The target is bacterial ribosome-binding factor A: MALNNSSLSAIKRAQKESLLVREISQLFMKTAMDDTRLQGLTINRVKLSPDKGTCYVFFYTDKGEDAFQELLGVLILYKPSLRKALAATIQSRYAPELVFKYDAQFEKELRMDQILSDIQEQEKNLVDNEQKEDKS

The starting binder is a nanobody: QVQLVETGGGLVQPGGSLKLSCAASGSVFYINLMGWYRQAPGKQRELVATMLNNLIIRSEDSVKGRFTISRDNAKNTVYLQMNSLKPEDTAVYYCNAKRYNGGRQDYWGQGTQVTVSS

The predicted pose of the binder on its target:
Amino acid sequence: MALNNSSLSAIKRAQKESLLVREISQLFMKTAMDDTRLQGLTINRVKLSPDKGTCYVFFYTDKGEDAFQELLGVLILYKPSLRKALAATIQSRYAPELVFKYDAQFEKELRMDQILSDIQEQEKNLVDNEQKEDKS
Amino acid sequence: QVQLVETGGGLVQPGGSLKLSCAASGSVFYINLMGWYRQAPGKQRELVATMLNNLIIRSEDSVKGRFTISRDNAKNTVYLQMNSLKPEDTAVYYCNAKRYNGGRQDYWGQGTQVTVSS
């Protein structure tokens, strides 16, 4: 398997996506200071389209996907200002189109962590109920 | 490859305060969930608090009101401000970072000792 232009392109893409998630998140946080409805939302990750013309921005909220969908109309109103600020920040002549999505995969994985954590806590409670003295 | 380095531990009297810091370095792409765990001698490692970007995801009841998690995303650094410390807070405190990109990857620091003693 050759580690050549394809591997370098993937590394460059990942680095650009990491920069974009940081910069878009900072810009979004400023927006959320002015609109309290958005303060429960956080940006988890971004993904660039193959031609880098579209930036998919993945949000999470502990109120779930339905709450995100209700706020999508509000988010869309801020899109032009976010694109303008982003273009200035990344020093690019183009501003990628922003598409806002809910990160349902992340939500699923986060719930798995909660289930595992709850099982561990349940095991701790069983030990506490049996006796609190050190048996080892 | 992600390296987490905790600082700020030490010996403190009951009622005192400490601020822990954890700086992430290396390939820090897609690391948005960071937090603190602790492990007392003879006990299992337990969650203290976790934060997704600037959103607090979970904070244990035993430390609510006393411990505050915060984050400086520009420095890839998470903090734990610990106030009103009690002897039962004595533990090794570990920084954790999680990446959820096609599966979960966990990264752990080496830990910093916090001792609360008269």

Residues are numbered sequentially along each chain, rather than by an antibody scheme. The nanobody's CDR1 loop reaches the target helix bearing Q15 and S18. CDR2 lies against strand residues T42 to N44 and Y60, while CDR3 meets the helix bearing F106, E109 and D113. All structures and changes in binding described here are predictions, not measurements.

## Candidate 1

L33F + N53V + N54D makes the nanobody less likely to bind, by the model. Binder N53 originally hydrogen-bonds to target T42 and the I43 backbone, and valine has no polar group for that job. Aspartate also puts a charge where binder N54 touched hydrophobic target M29. Either could contribute, but no reliable pose emerges to show the new contacts.

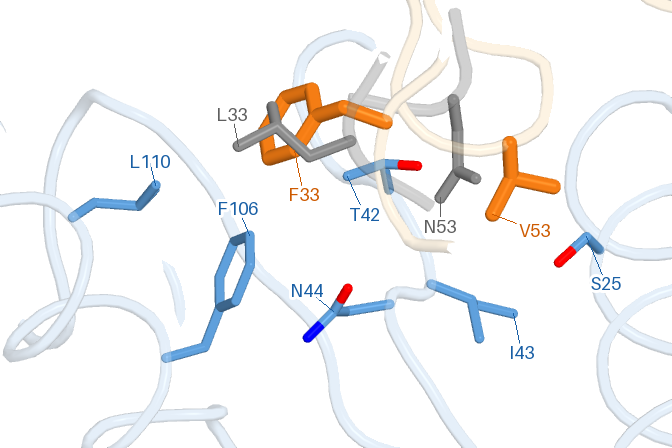
N53V and L33F near target T42, I43 and F106, with old side chains gray, new ones orange and target residues blue. Throughout, dashed lines are the polar contacts of just the one model drawn; the description keeps to bonds found in a majority of the models.

## Candidate 2

With N53Q + Y100Q + G103S, binding becomes less likely in the model. Glutamine lengthens the amide at binder position 53 and removes the ring that Y100 laid against target F106 and E109. Lost fit and packing are plausible causes, though the pose is too uncertain to check.

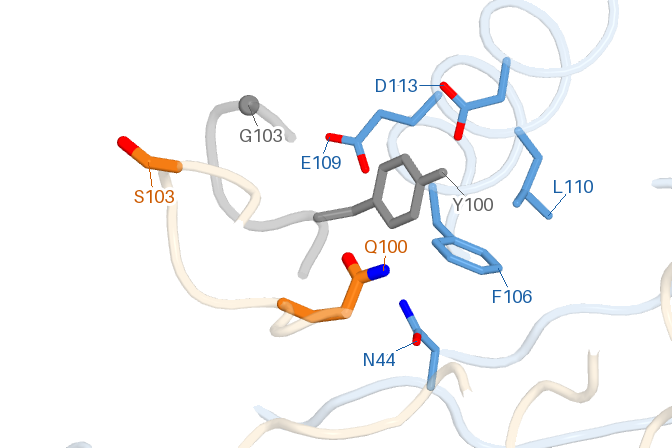
Y100Q and G103S beside target F106, E109 and D113.

## Candidate 3

V28I + L33P + R58K lowers the predicted chance of binding. Of these binder positions, only R58 had steady contacts, touching target Q114 and forming a salt bridge with D118. Lysine preserves the charge but changes its reach, and proline may strain the backbone. The model cannot place this candidate dependably.

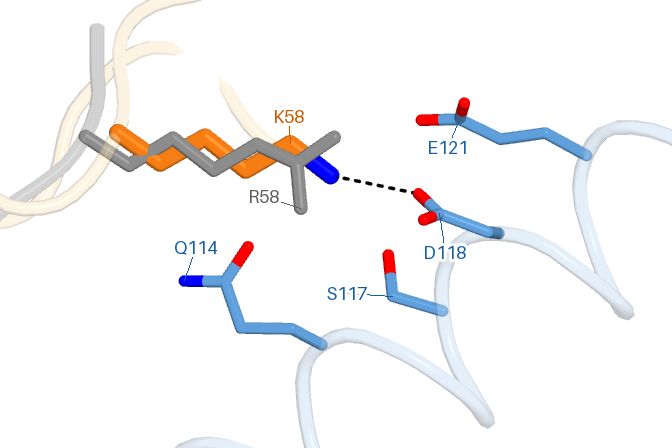
R58K with target Q114, D118 and E121.

## Candidate 4

The model rates L52F + G102E much less likely to bind. Binder L52 sat among target T42, Y60 and F106, where a phenyl ring may be too bulky. G102 had no steady contact, but replacing glycine could restrict CDR3. Without a trustworthy pose, both explanations remain tentative.

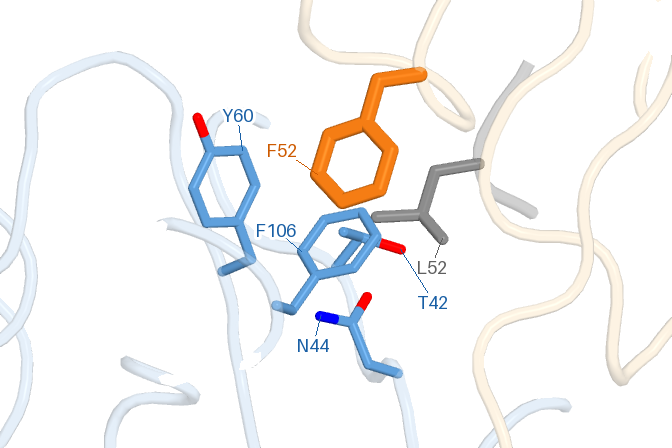
L52F among target T42, N44, Y60 and F106.

## Candidate 5

Y30K + N54K is less likely to bind, by the model, so the starting sequence remains the working design. Binder Y30 only grazed target A14, E17 and V46, while N54 rested on target M29. Charged lysines may suit these surroundings poorly, but no pose is clear enough to tell.

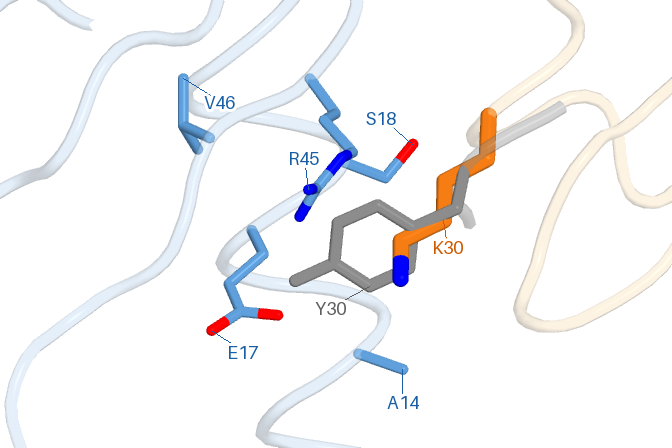
Y30K near target A14, E17 and V46.

## Candidate 6

L52I + Y100W + R104L is far more likely to bind, by the model, and becomes the working design. Binder I52 keeps leucine's contacts and adds target N44. The broader ring of W100 still covers target F106 and E109 and now reaches R45 and Q105. Binder position 104 gives up its salt bridge with target D113, instead packing against F106, E109 and L110, with a backbone hydrogen bond to E109.

The pose also shifts, bringing binder V28 onto target Q15, F29 onto A14, and the Y30 backbone into a hydrogen bond with S18. Better hydrophobic coverage around target F106 probably helps, although no substitution can be credited alone.

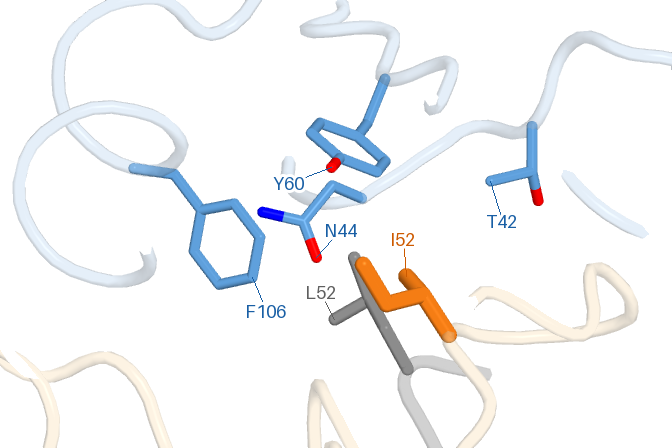
L52I among target T42, N44, Y60 and F106.

## Candidate 7

L33V + R58K + W100Y leaves the nanobody less likely to bind than the working design, by the model. Binder Y100 retains tryptophan's packing partners and hydrogen-bonds to the target F106 backbone. Binder V33 touches F106, and K58 has no steady partner. However, the pose moves and the recently gained CDR1 contacts with target A14, Q15 and S18 disappear, which may outweigh the local gains.

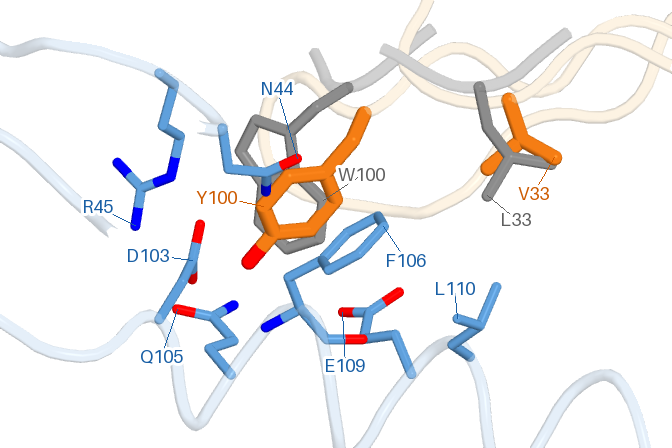
W100Y and L33V with target R45, Q105, F106 and E109.

## Candidate 8

F29M + I57Y is about as likely to bind as the working design in the model, and is not carried forward. Binder position 29 trades packing on target A14 and Q15 for glancing contact with S18 and R22. Position 57 moves from target Y60 to L110, and binder L33 gains target F106. The gains and losses may roughly cancel.

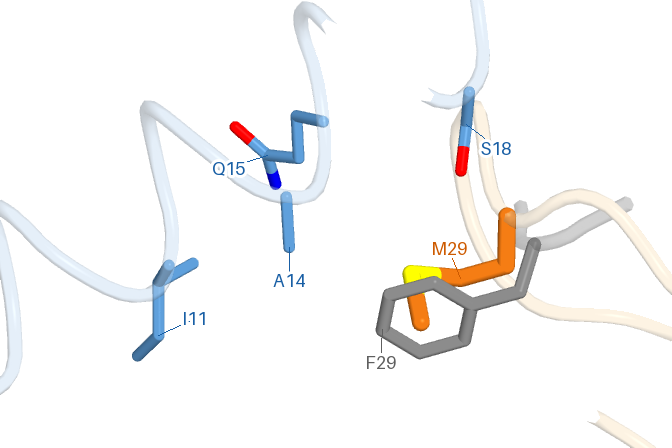
F29M beside target A14, Q15 and S18.

## Candidate 9

For Y30F + N53R + D106N, the modelled likelihood of binding falls sharply. Binder Y30 lay against target S18, V21 and R22, whereas F30 merely brushes A14. Binder R53 reaches target V21 and the N44 backbone but loses asparagine's hydrogen bonds to S25, T42 and I43. Binder N106 replaces a like-charge encounter with target D113 by a hydrogen bond, which apparently cannot compensate.

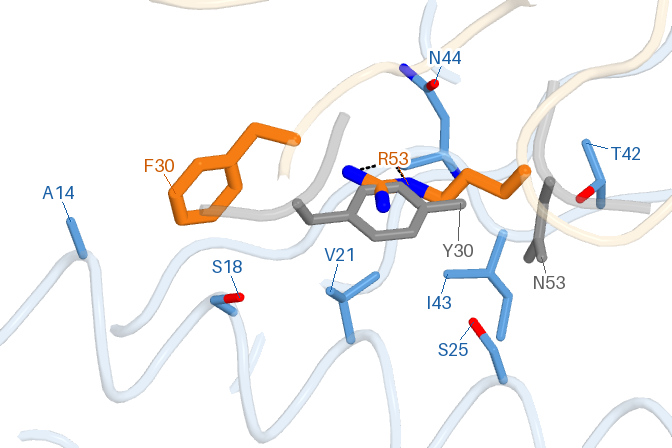
N53R and Y30F with target S18, V21, T42 and I43.

## Candidate 10

Y30T + L33W + N53V is much less likely to bind, by the model, and yields no dependable pose. Threonine offers less surface to the target's S18 helix, and valine cannot make asparagine's side-chain hydrogen bonds to the strand. Tryptophan adds bulk where binder L33 only skimmed target L110. Any of these could be responsible.

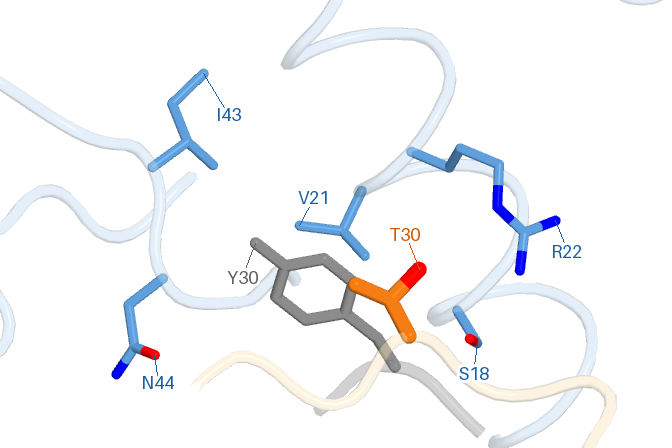
Y30T near target S18, V21 and R22.

## Candidate 11

Y30N + I56L reduces the predicted likelihood of binding. Binder L56 gains packing on target T42 and Y60, where isoleucine had no steady contact. Binder N30 hydrogen-bonds to target S18 but lacks tyrosine's packing on S18, V21 and R22. As the pose shifts, binder V28 and F29 lose their hold on target Q15 and A14, respectively, suggesting that Y30 helps seat the loop.

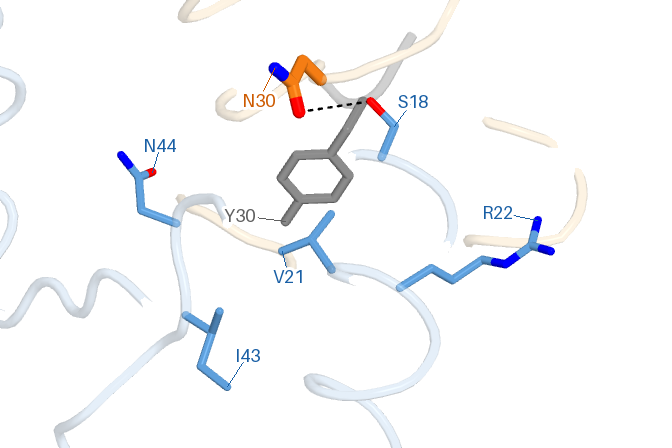
Y30N near target S18, V21 and R22.

## Candidate 12

N32Q + L104M is more likely to bind, by the model, and becomes the new working design. Binder Q32 keeps the hydrogen bond to the target N44 backbone and packs against that residue, while losing the bond to its side chain. Binder M104 retains only target F106 from leucine's partners.

These direct contacts do not explain the improvement. It may come from neighboring adjustments: binder L33 meets target F106, N53 hydrogen-bonds to N44, and I56 settles on Y60.

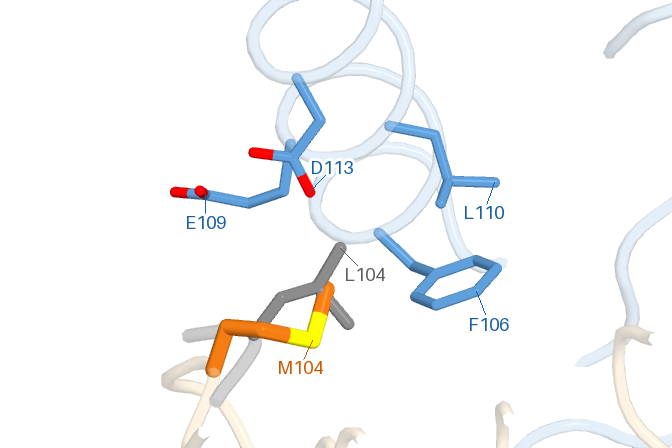
L104M beside target F106, E109 and L110.

## Candidate 13

The model finds Y30F + W100Y less likely to bind. Binder F30 still touches target S18 but loses V21, R22 and the backbone hydrogen bond to S18. Binder Y100 keeps tryptophan's packing partners while switching its hydrogen bond from target D103 to Q105. Binder V28 and F29 also leave target Q15. Conservative aromatic exchanges can thus unsettle their neighbors, although the share due to each is unknown.

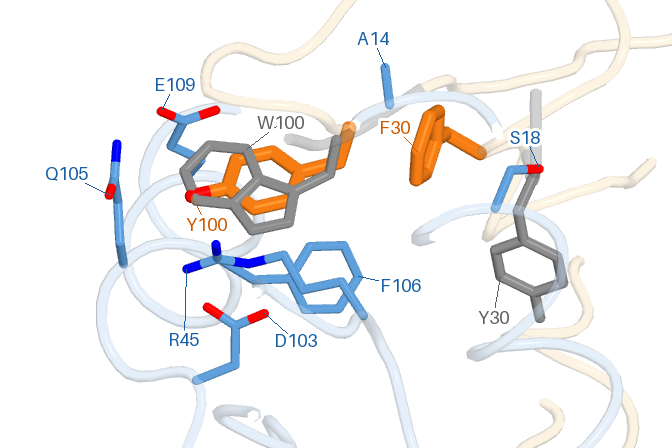
W100Y and Y30F with target S18, D103, Q105 and F106.

## Candidate 14

N53I + L55S makes binding far less likely in the model. Binder I53 still rests on target T42 but loses the hydrogen bonds to N44 and the I43 backbone. Binder S55 gives up leucine's packing on target G40 and T42. The pair removes both polar and nonpolar contact with this stretch, probably loosening CDR2.

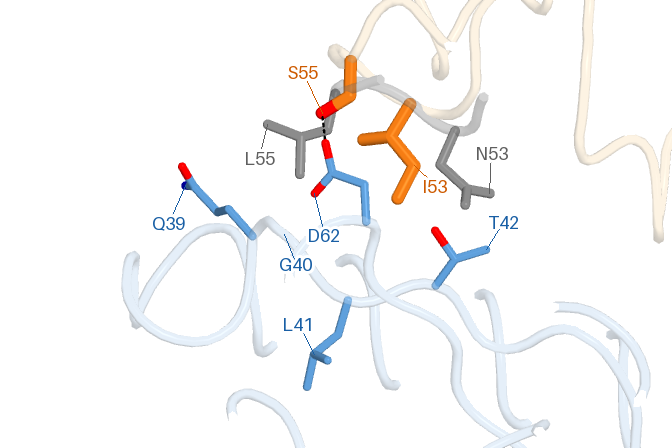
N53I and L55S near target G40 and T42, with the old binder laid onto the new pose.

## Candidate 15

F29E + M104Y is much less likely to bind, by the model. Binder E29 hydrogen-bonds to target S18 but loses the packing on A14 and Q15 and the backbone bond to R22. Binder Y104 adds target E109 to its F106 contact, yet the pose shifts and binder V28 and Y30 shed contacts. A charge in CDR1 or a rigid ring in CDR3 could drive this rearrangement.

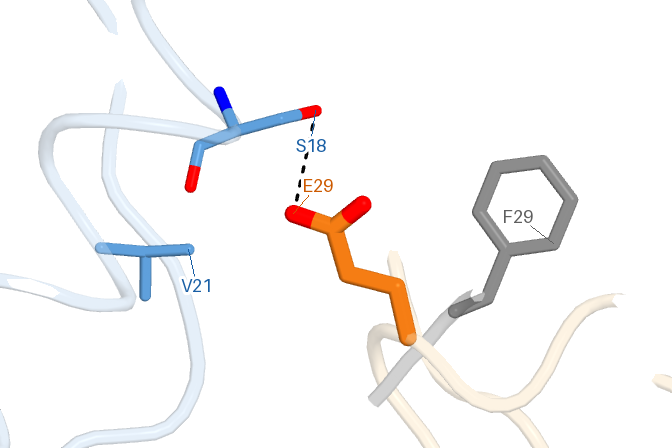
F29E near target S18 and V21, with the old binder laid onto the new pose.

## The resulting design

Candidate 12 is the best overall, carrying N32Q + L52I + Y100W + R104M relative to the start. By the model it is far more likely to bind than the starting nanobody, with moderate confidence in its interface.

Its sequence is: QVQLVETGGGLVQPGGSLKLSCAASGSVFYIQLMGWYRQAPGKQRELVATMINNLIIRSEDSVKGRFTISRDNAKNTVYLQMNSLKPEDTAVYYCNAKRWNGGMQDYWGQGTQVTVSS

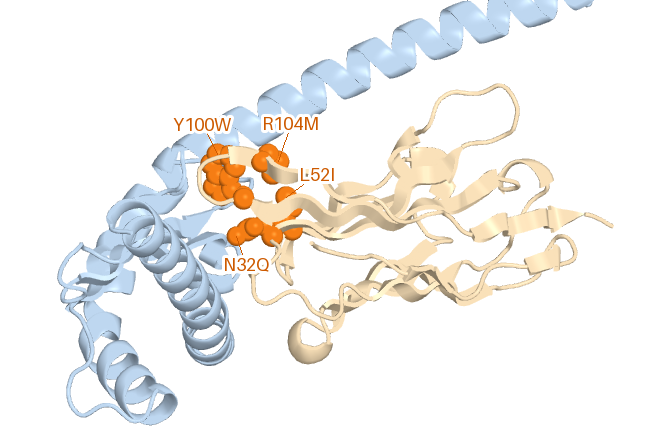
The whole final complex, with the target pale blue, the binder pale orange and side chains that differ from the start as orange spheres.

## What this target wants

The predictions favor hydrophobic coverage of target F106 by binder L33, I52, W100 and M104. Tryptophan at position 100 extends this patch to target R45, Q105 and E109, and leucine or methionine at 104 appears preferable to the original arginine.

Along the target strand, the favored arrangement is polar: binder Q32 hydrogen-bonds to N44, and N53 to I43 and N44. Beside them, binder L55 and I56 supply aliphatic packing on target T42 and Y60. At the target's S18 helix, binder V28, F29 and Y30 provide broad contact, with methionine tolerated at 29 in one pairing.

The predictions argue against replacing binder Y30 or N53, since every candidate that does so fares worse. They also caution against tyrosine in place of W100, charge at 29, serine at 55 and aromatic bulk at 52 or 104. Because substitutions are always tested together, these preferences remain inferences. A new local contact appears to be worth little if it unseats CDR1.